# Shaping a minibinder against a DUF1797 family protein

The target is a DUF1797 family protein: MKGSQLVAIIKRLEAMQEADSNETQTRRFEKNGDERGLVSYDPQTETFELEEMATHQTFKFDNIDLVAMEIFDLLDDGTDPEDETPSATE

The starting binder is: SENMLRLAYRLMKMVMRKYGGPKGDEIIYRLPPKALTRILKVVKAALAEYEKENPGVDLEKLSEKTIDKLADKIMPEVKRIIKEALEEMANN

Predicted starting complex, target first:
Amino acid sequence: MKGSQLVAIIKRLEAMQEADSNETQTRRFEKNGDERGLVSYDPQTETFELEEMATHQTFKFDNIDLVAMEIFDLLDDGTDPEDETPSATE
Amino acid sequence: SENMLRLAYRLMKMVMRKYGGPKGDEIIYRLPPKALTRILKVVKAALAEYEKENPGVDLEKLSEKTIDKLADKIMPEVKRIIKEALEEMANN
Repeated sequence: MKGSQLVAIIKRLEAMQEADSNETQTRRFEKNGDERGLVSYDPQTETFELEEMATHQTFKFDNIDLVAMEIFDLLDDGTDPEDETPSATE
Repeated sequence: SENMLRLAYRLMKMVMRKYGGPKGDEIIYRLPPKALTRILKVVKAALAEYEKENPGVDLEKLSEKTIDKLADKIMPEVKRIIKEALEEMANN
């Protein structure tokens, strides 16, 4: 199962909540260069809004786990990202 | 925790499938945010209770059968939440 991608999505969303700004934070979620979703966080209402690019439908969430689950589903089109490889990058 | 998040996802997906079949997620995600959050809280509470009743359980080793049984156990409460949400949407 691809649970590590779900955790990575959570961390990106947390960064939106932690921004030192009163402004709406916006992030794009892409797969293979295709924008799949546009997520906004309004710190004043503490609400996430997700626009699904394929349908232009919008969904509102007041819980970060729910946003992450929907984004995970949007990015999971059967073309899995390559497994993390142990590499000597250091 | 990361394991609890992954487990909540699995249980949530099972609940969605049991409620609406292959299109369960399309149905449930269109509910008002408060209803979705109430459902997630029921999911998380069931997992917390399971862990409490099974000390030392390896959350990565929970079988699909266990997830299925947990989903069945909480489905009455999930259905109640959905019914209330749909009634509110219909009356407004």

Plausible as they may seem, all structures and binding effects here are computed predictions, not measurements.

## Helices 1 and 3

Would the R6Y variant be preferred over the starting binder? Yes, it is predicted to bind far better. In helix 1, the arginine rests against target G3, whereas the tyrosine reaches target K2, L6 and F72. Its ring probably suits this largely nonpolar patch better than a charged group does. Other contacts shift too: binder E2 gains target G3 and S4, and binder L40 takes over from M12 against target M69. This variant becomes the parent, the best design so far, on which the next trial builds.

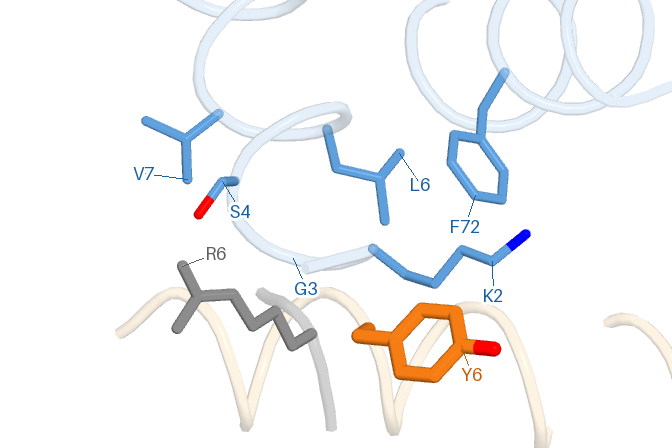
R6Y near target K2, G3, L6 and F72, with the old side chain gray, the new one orange and target residues blue. Throughout, dashed lines are the polar contacts of just the one model drawn; a bond that most other predictions lack is treated as absent in the text.

Does binding rise after K44N? No, it is predicted to fall sharply. In the parent, K44 on helix 3 forms a salt bridge with target D65. The variant cannot be placed reliably on the target, but a shorter, neutral asparagine would presumably forfeit that attraction.

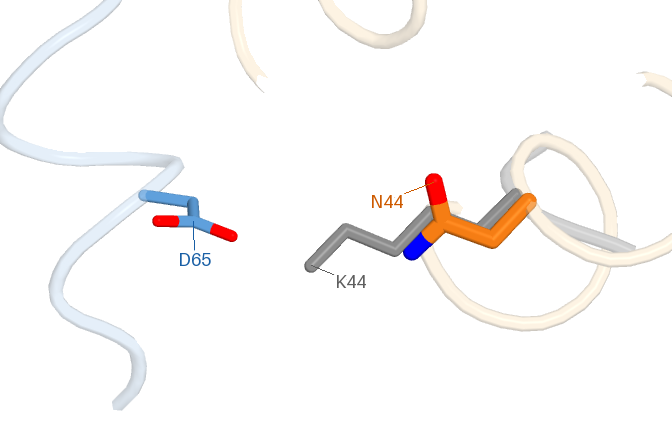
K44N beside target D65, with the variant laid onto the parent's pose.

What happens to binding when the binder carries L36T? It is predicted to deteriorate greatly. L36 on helix 3 lies against target F61, and with threonine no dependable arrangement emerges. In this parent, a smaller, more polar side chain may cover the aromatic ring too poorly.

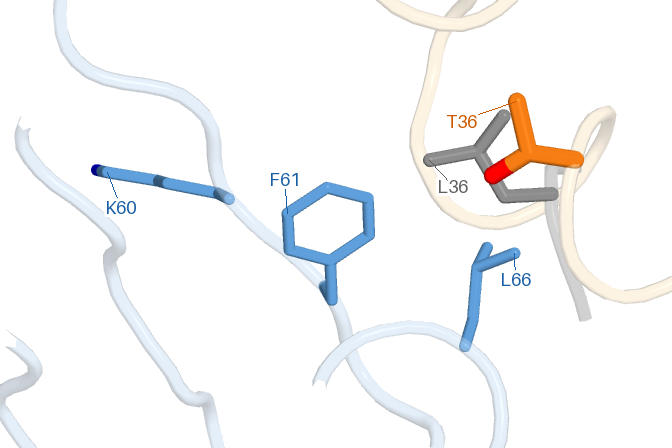
L36T near target K60, F61 and L66.

If we introduce Y9V, should we expect improvement? No, expect a steep decline. Y9 on helix 1 touches target M69 and F72 and hydrogen-bonds to D73. The variant's placement is uncertain, but valine has neither the ring nor the hydroxyl, so it probably fills neither role.

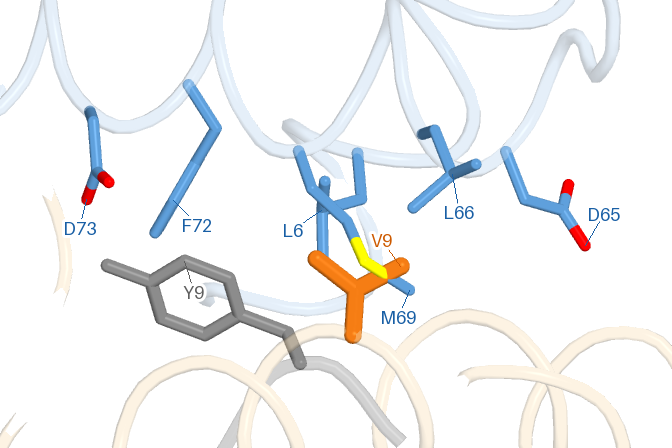
Y9V laid onto the parent's pose, near target M69, F72 and D73.

Is L5F together with L40F bad news for binding? Yes, the prediction is much worse. L5 on helix 1 meets target L6 and D65, while L40 on helix 3 meets target L66 and M69. The variant finds no convincing fit. Bulky rings may crowd these sites, though we cannot blame either replacement separately.

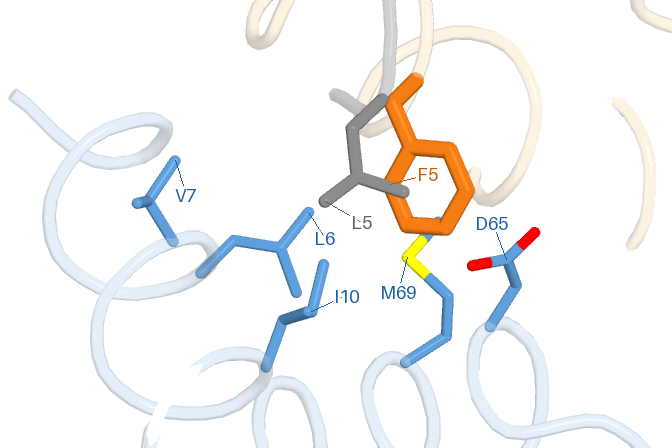
L5F near target L6, I10, D65 and M69.

Does the variant with Y9E and P33M hold the target more tightly? Seemingly not; its predicted grip loosens greatly, and its position is unclear. Glutamate removes the ring at position 9 and could repel target D73. Methionine displaces a rigid helix 3 proline that sits against target K60, F61 and D62. Either change, or both, could be responsible.

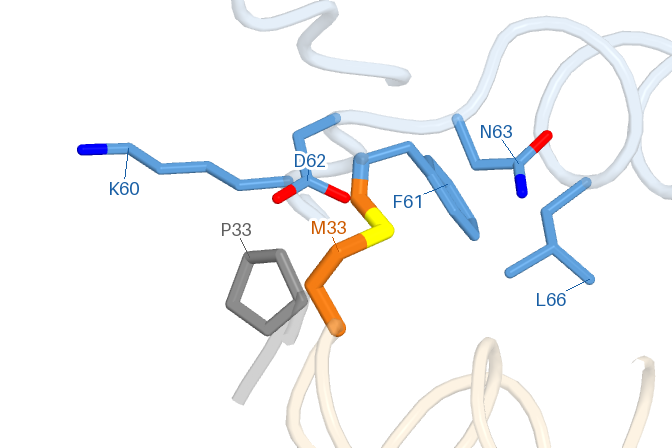
P33M near target K60, F61 and D62.

Would the E2I variant be preferred over the parent? No, the parent is predicted to bind far better. E2, at the start of helix 1, touches target G3, S4 and V7, while the variant yields no trustworthy contacts to compare. A bulky, branched, nonpolar side chain may sit badly at this helix tip.

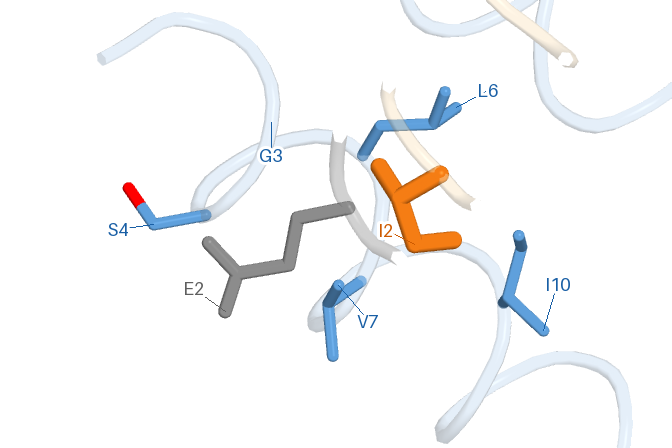
E2I near target G3, S4 and V7.

## In and around the helical face

Does binding rise after I82V? No, it falls steeply in the prediction, leaving no well-defined complex. I82 on helix 4 has no lasting contact with the target, so the interface does not explain this. Losing a methyl group might disturb the binder's own packing.

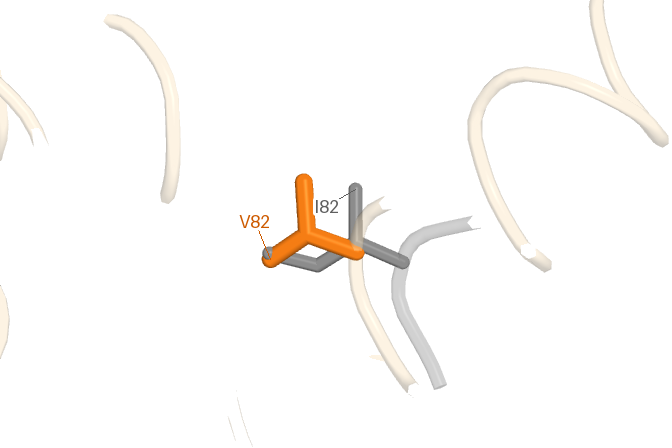
I82V, with no target residue close enough to be drawn.

What happens when the binder carries K34R? Predicted binding deteriorates badly. K34 on helix 3 only grazes target D62, and arginine keeps the positive charge. The variant has no reliable placement, and the contacts offer no good reason why.

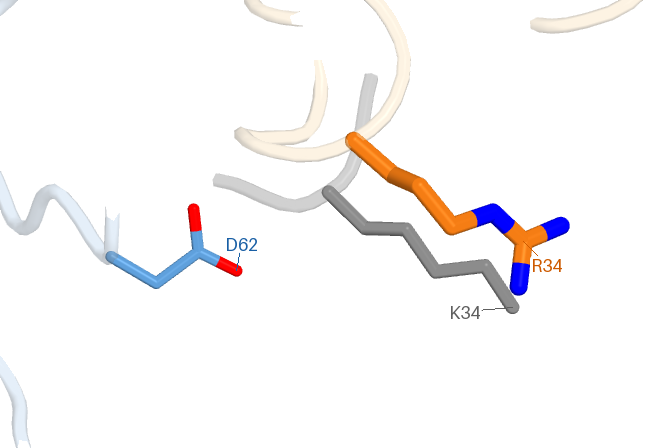
K34R beside target D62.

If we introduce Y6L and E51K, should we expect a better binder? No, expect a decline. Where tyrosine lies against target K2, L6 and F72, leucine merely brushes G3 and L6, and binder L40 loses target M69. Position 51 on helix 3 makes no steady contact with either side chain. The missing ring is thus the likelier cause, though this trial does not isolate it.

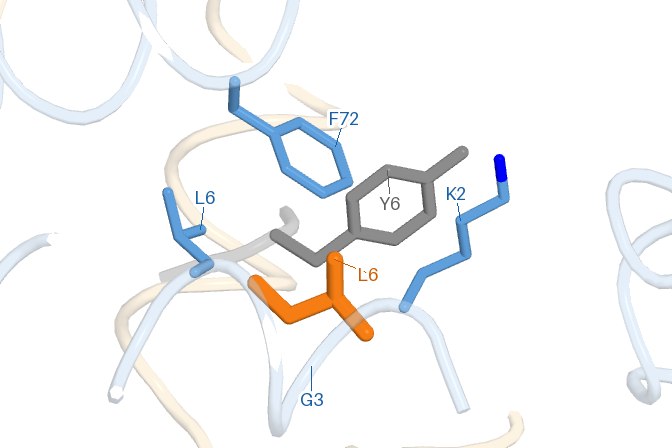
Y6L near target K2, G3, L6 and F72.

## Helix 2 and its neighbours

Is D25K bad news for binding? No, it is good news: predicted binding improves. The aspartate on helix 2 has no steady target partner in the parent. Lysine forms salt bridges with target E52 and E70 and lies along E70, so its length and positive charge appear to suit this acidic patch. The parent now carries R6Y and D25K.

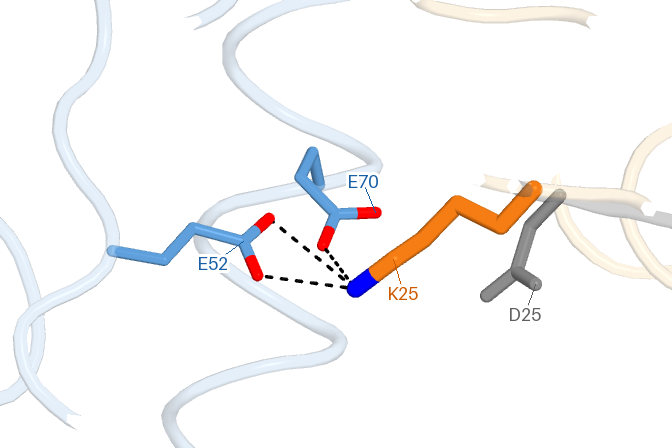
D25K beside target E52 and E70.

Does the variant with Y6Q and R30V hold on more tightly? Seemingly not; its modelled grip is far looser. Glutamine touches only target G3, giving up K2, L6 and F72, and valine on helix 2 loses the arginine's contact with target F59. Binder L40 again parts from target M69. The two effects cannot be separated, but the resemblance to the Y6L trial suggests that the ring matters.

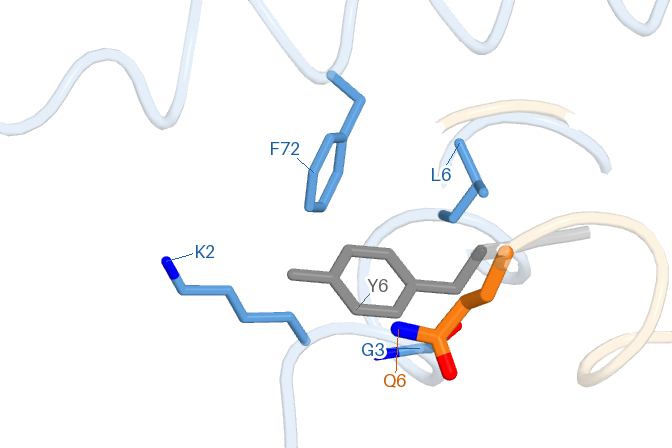
Y6Q near target K2, G3, L6 and F72.

Would the E2A variant be preferred over the parent? No; they are predicted to bind about equally, and E2 stays. Alanine keeps target G3 but releases S4 and V7, while binder L5 picks up target I10. The charge therefore seems dispensable, which points to isoleucine's bulk or shape as the earlier difficulty.

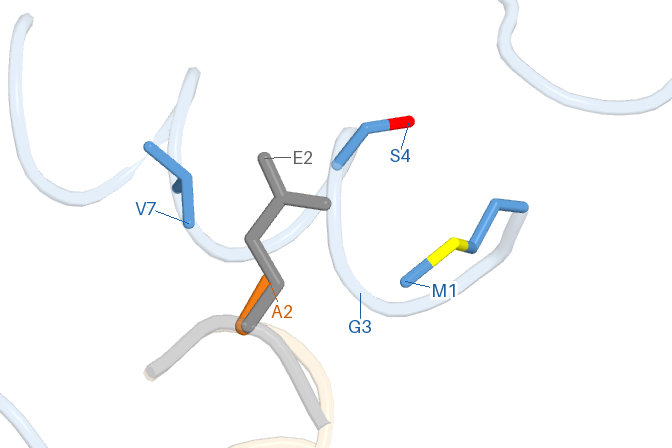
E2A near target G3, S4 and V7.

Does binding rise after R30G and L36T together? Yes, it is predicted to rise, and both replacements enter the parent. Glycine scarcely reaches target F59, but binder K25 now settles against that ring. Position 36 trades target F61 for L66. Recall that L36T alone fares far worse in the earlier parent, so its effect seems to depend on its surroundings. G30, K25 or both may accommodate it, and neither new replacement earns the credit alone.

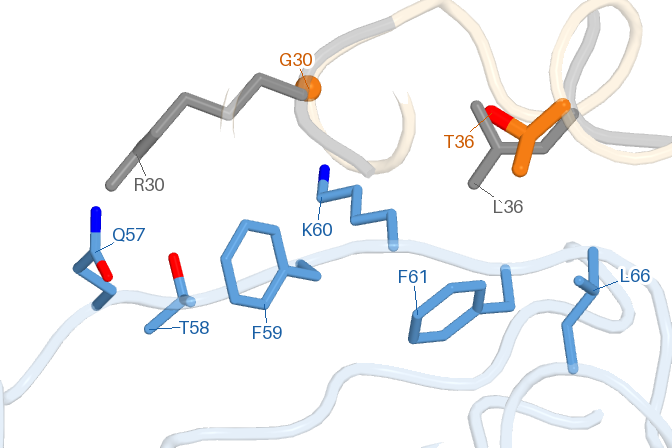
R30G and L36T near target F59, F61 and L66.

## The rim of the interface

What happens when the binder carries K61S? Predicted binding stays about level, and the parent is kept. Binder K61, in a loop, makes a backbone hydrogen bond with target T89, whereas serine has no persistent contact. This link to the end of the target chain probably contributes little.

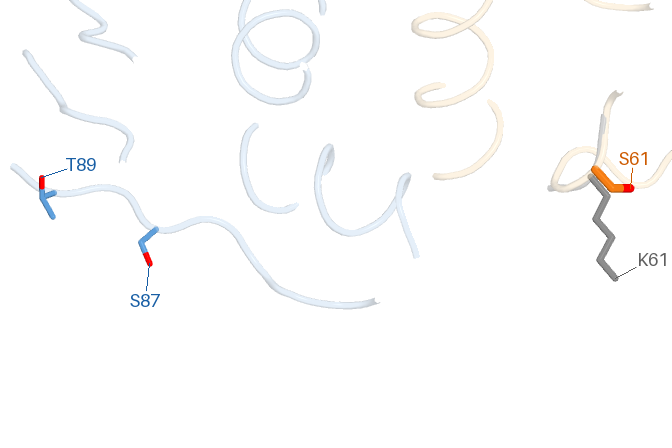
K61S near target S87 and T89.

If we introduce E26Q, should we expect improvement? No, expect no meaningful change, so E26 remains. Glutamate and glutamine alike only skim target Q57 and F59 from helix 2, suggesting that the charge has little work to do here.

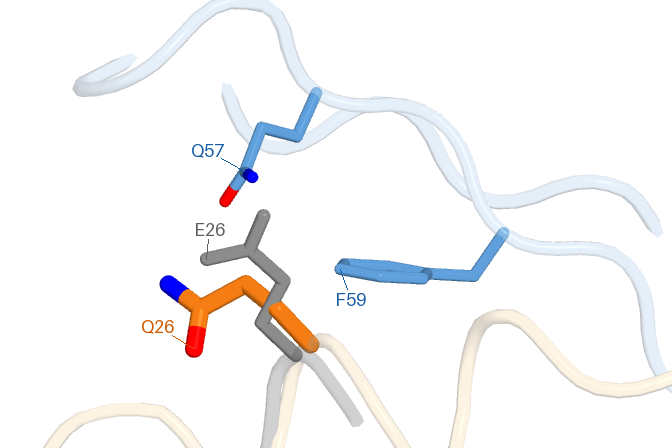
E26Q near target Q57 and F59.

## What the target wants

The best design carries R6Y, D25K, R30G and L36T, and is predicted to bind far better than the start: SENMLYLAYRLMKMVMRKYGGPKGKEIIYGLPPKATTRILKVVKAALAEYEKENPGVDLEKLSEKTIDKLADKIMPEVKRIIKEALEEMANN

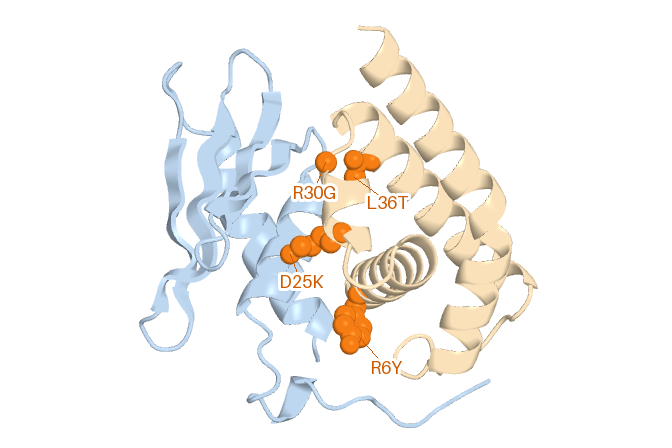
The final complex, with the target pale blue, the binder pale orange and side chains that differ from the start as orange spheres.

On helix 1, the predictions favor tyrosines: Y6 against target K2, L6 and F72, and Y9 against M69 and F72, with a hydrogen bond to D73. They also favor positive side chains facing the target's acids, with binder K25 pairing with E52 and E70, K44 with D65, and the unvaried K13 with D73.

The favored design keeps leucines at 5 and 40 against target L6, L66 and M69, and P33 against target F61. Binder Y29 covers target F59 and F61, and T37 hydrogen-bonds to target D62, although neither is tested. Threonine at 36 is favored only in the company of G30 and K25.

The predictions argue against removing either helix 1 tyrosine, neutralizing K44, enlarging both leucines to phenylalanine, or placing isoleucine at position 2. They tolerate E2A, E26Q and K61S, but K34R and I82V warn that even a conservative replacement with little or no target contact can be costly.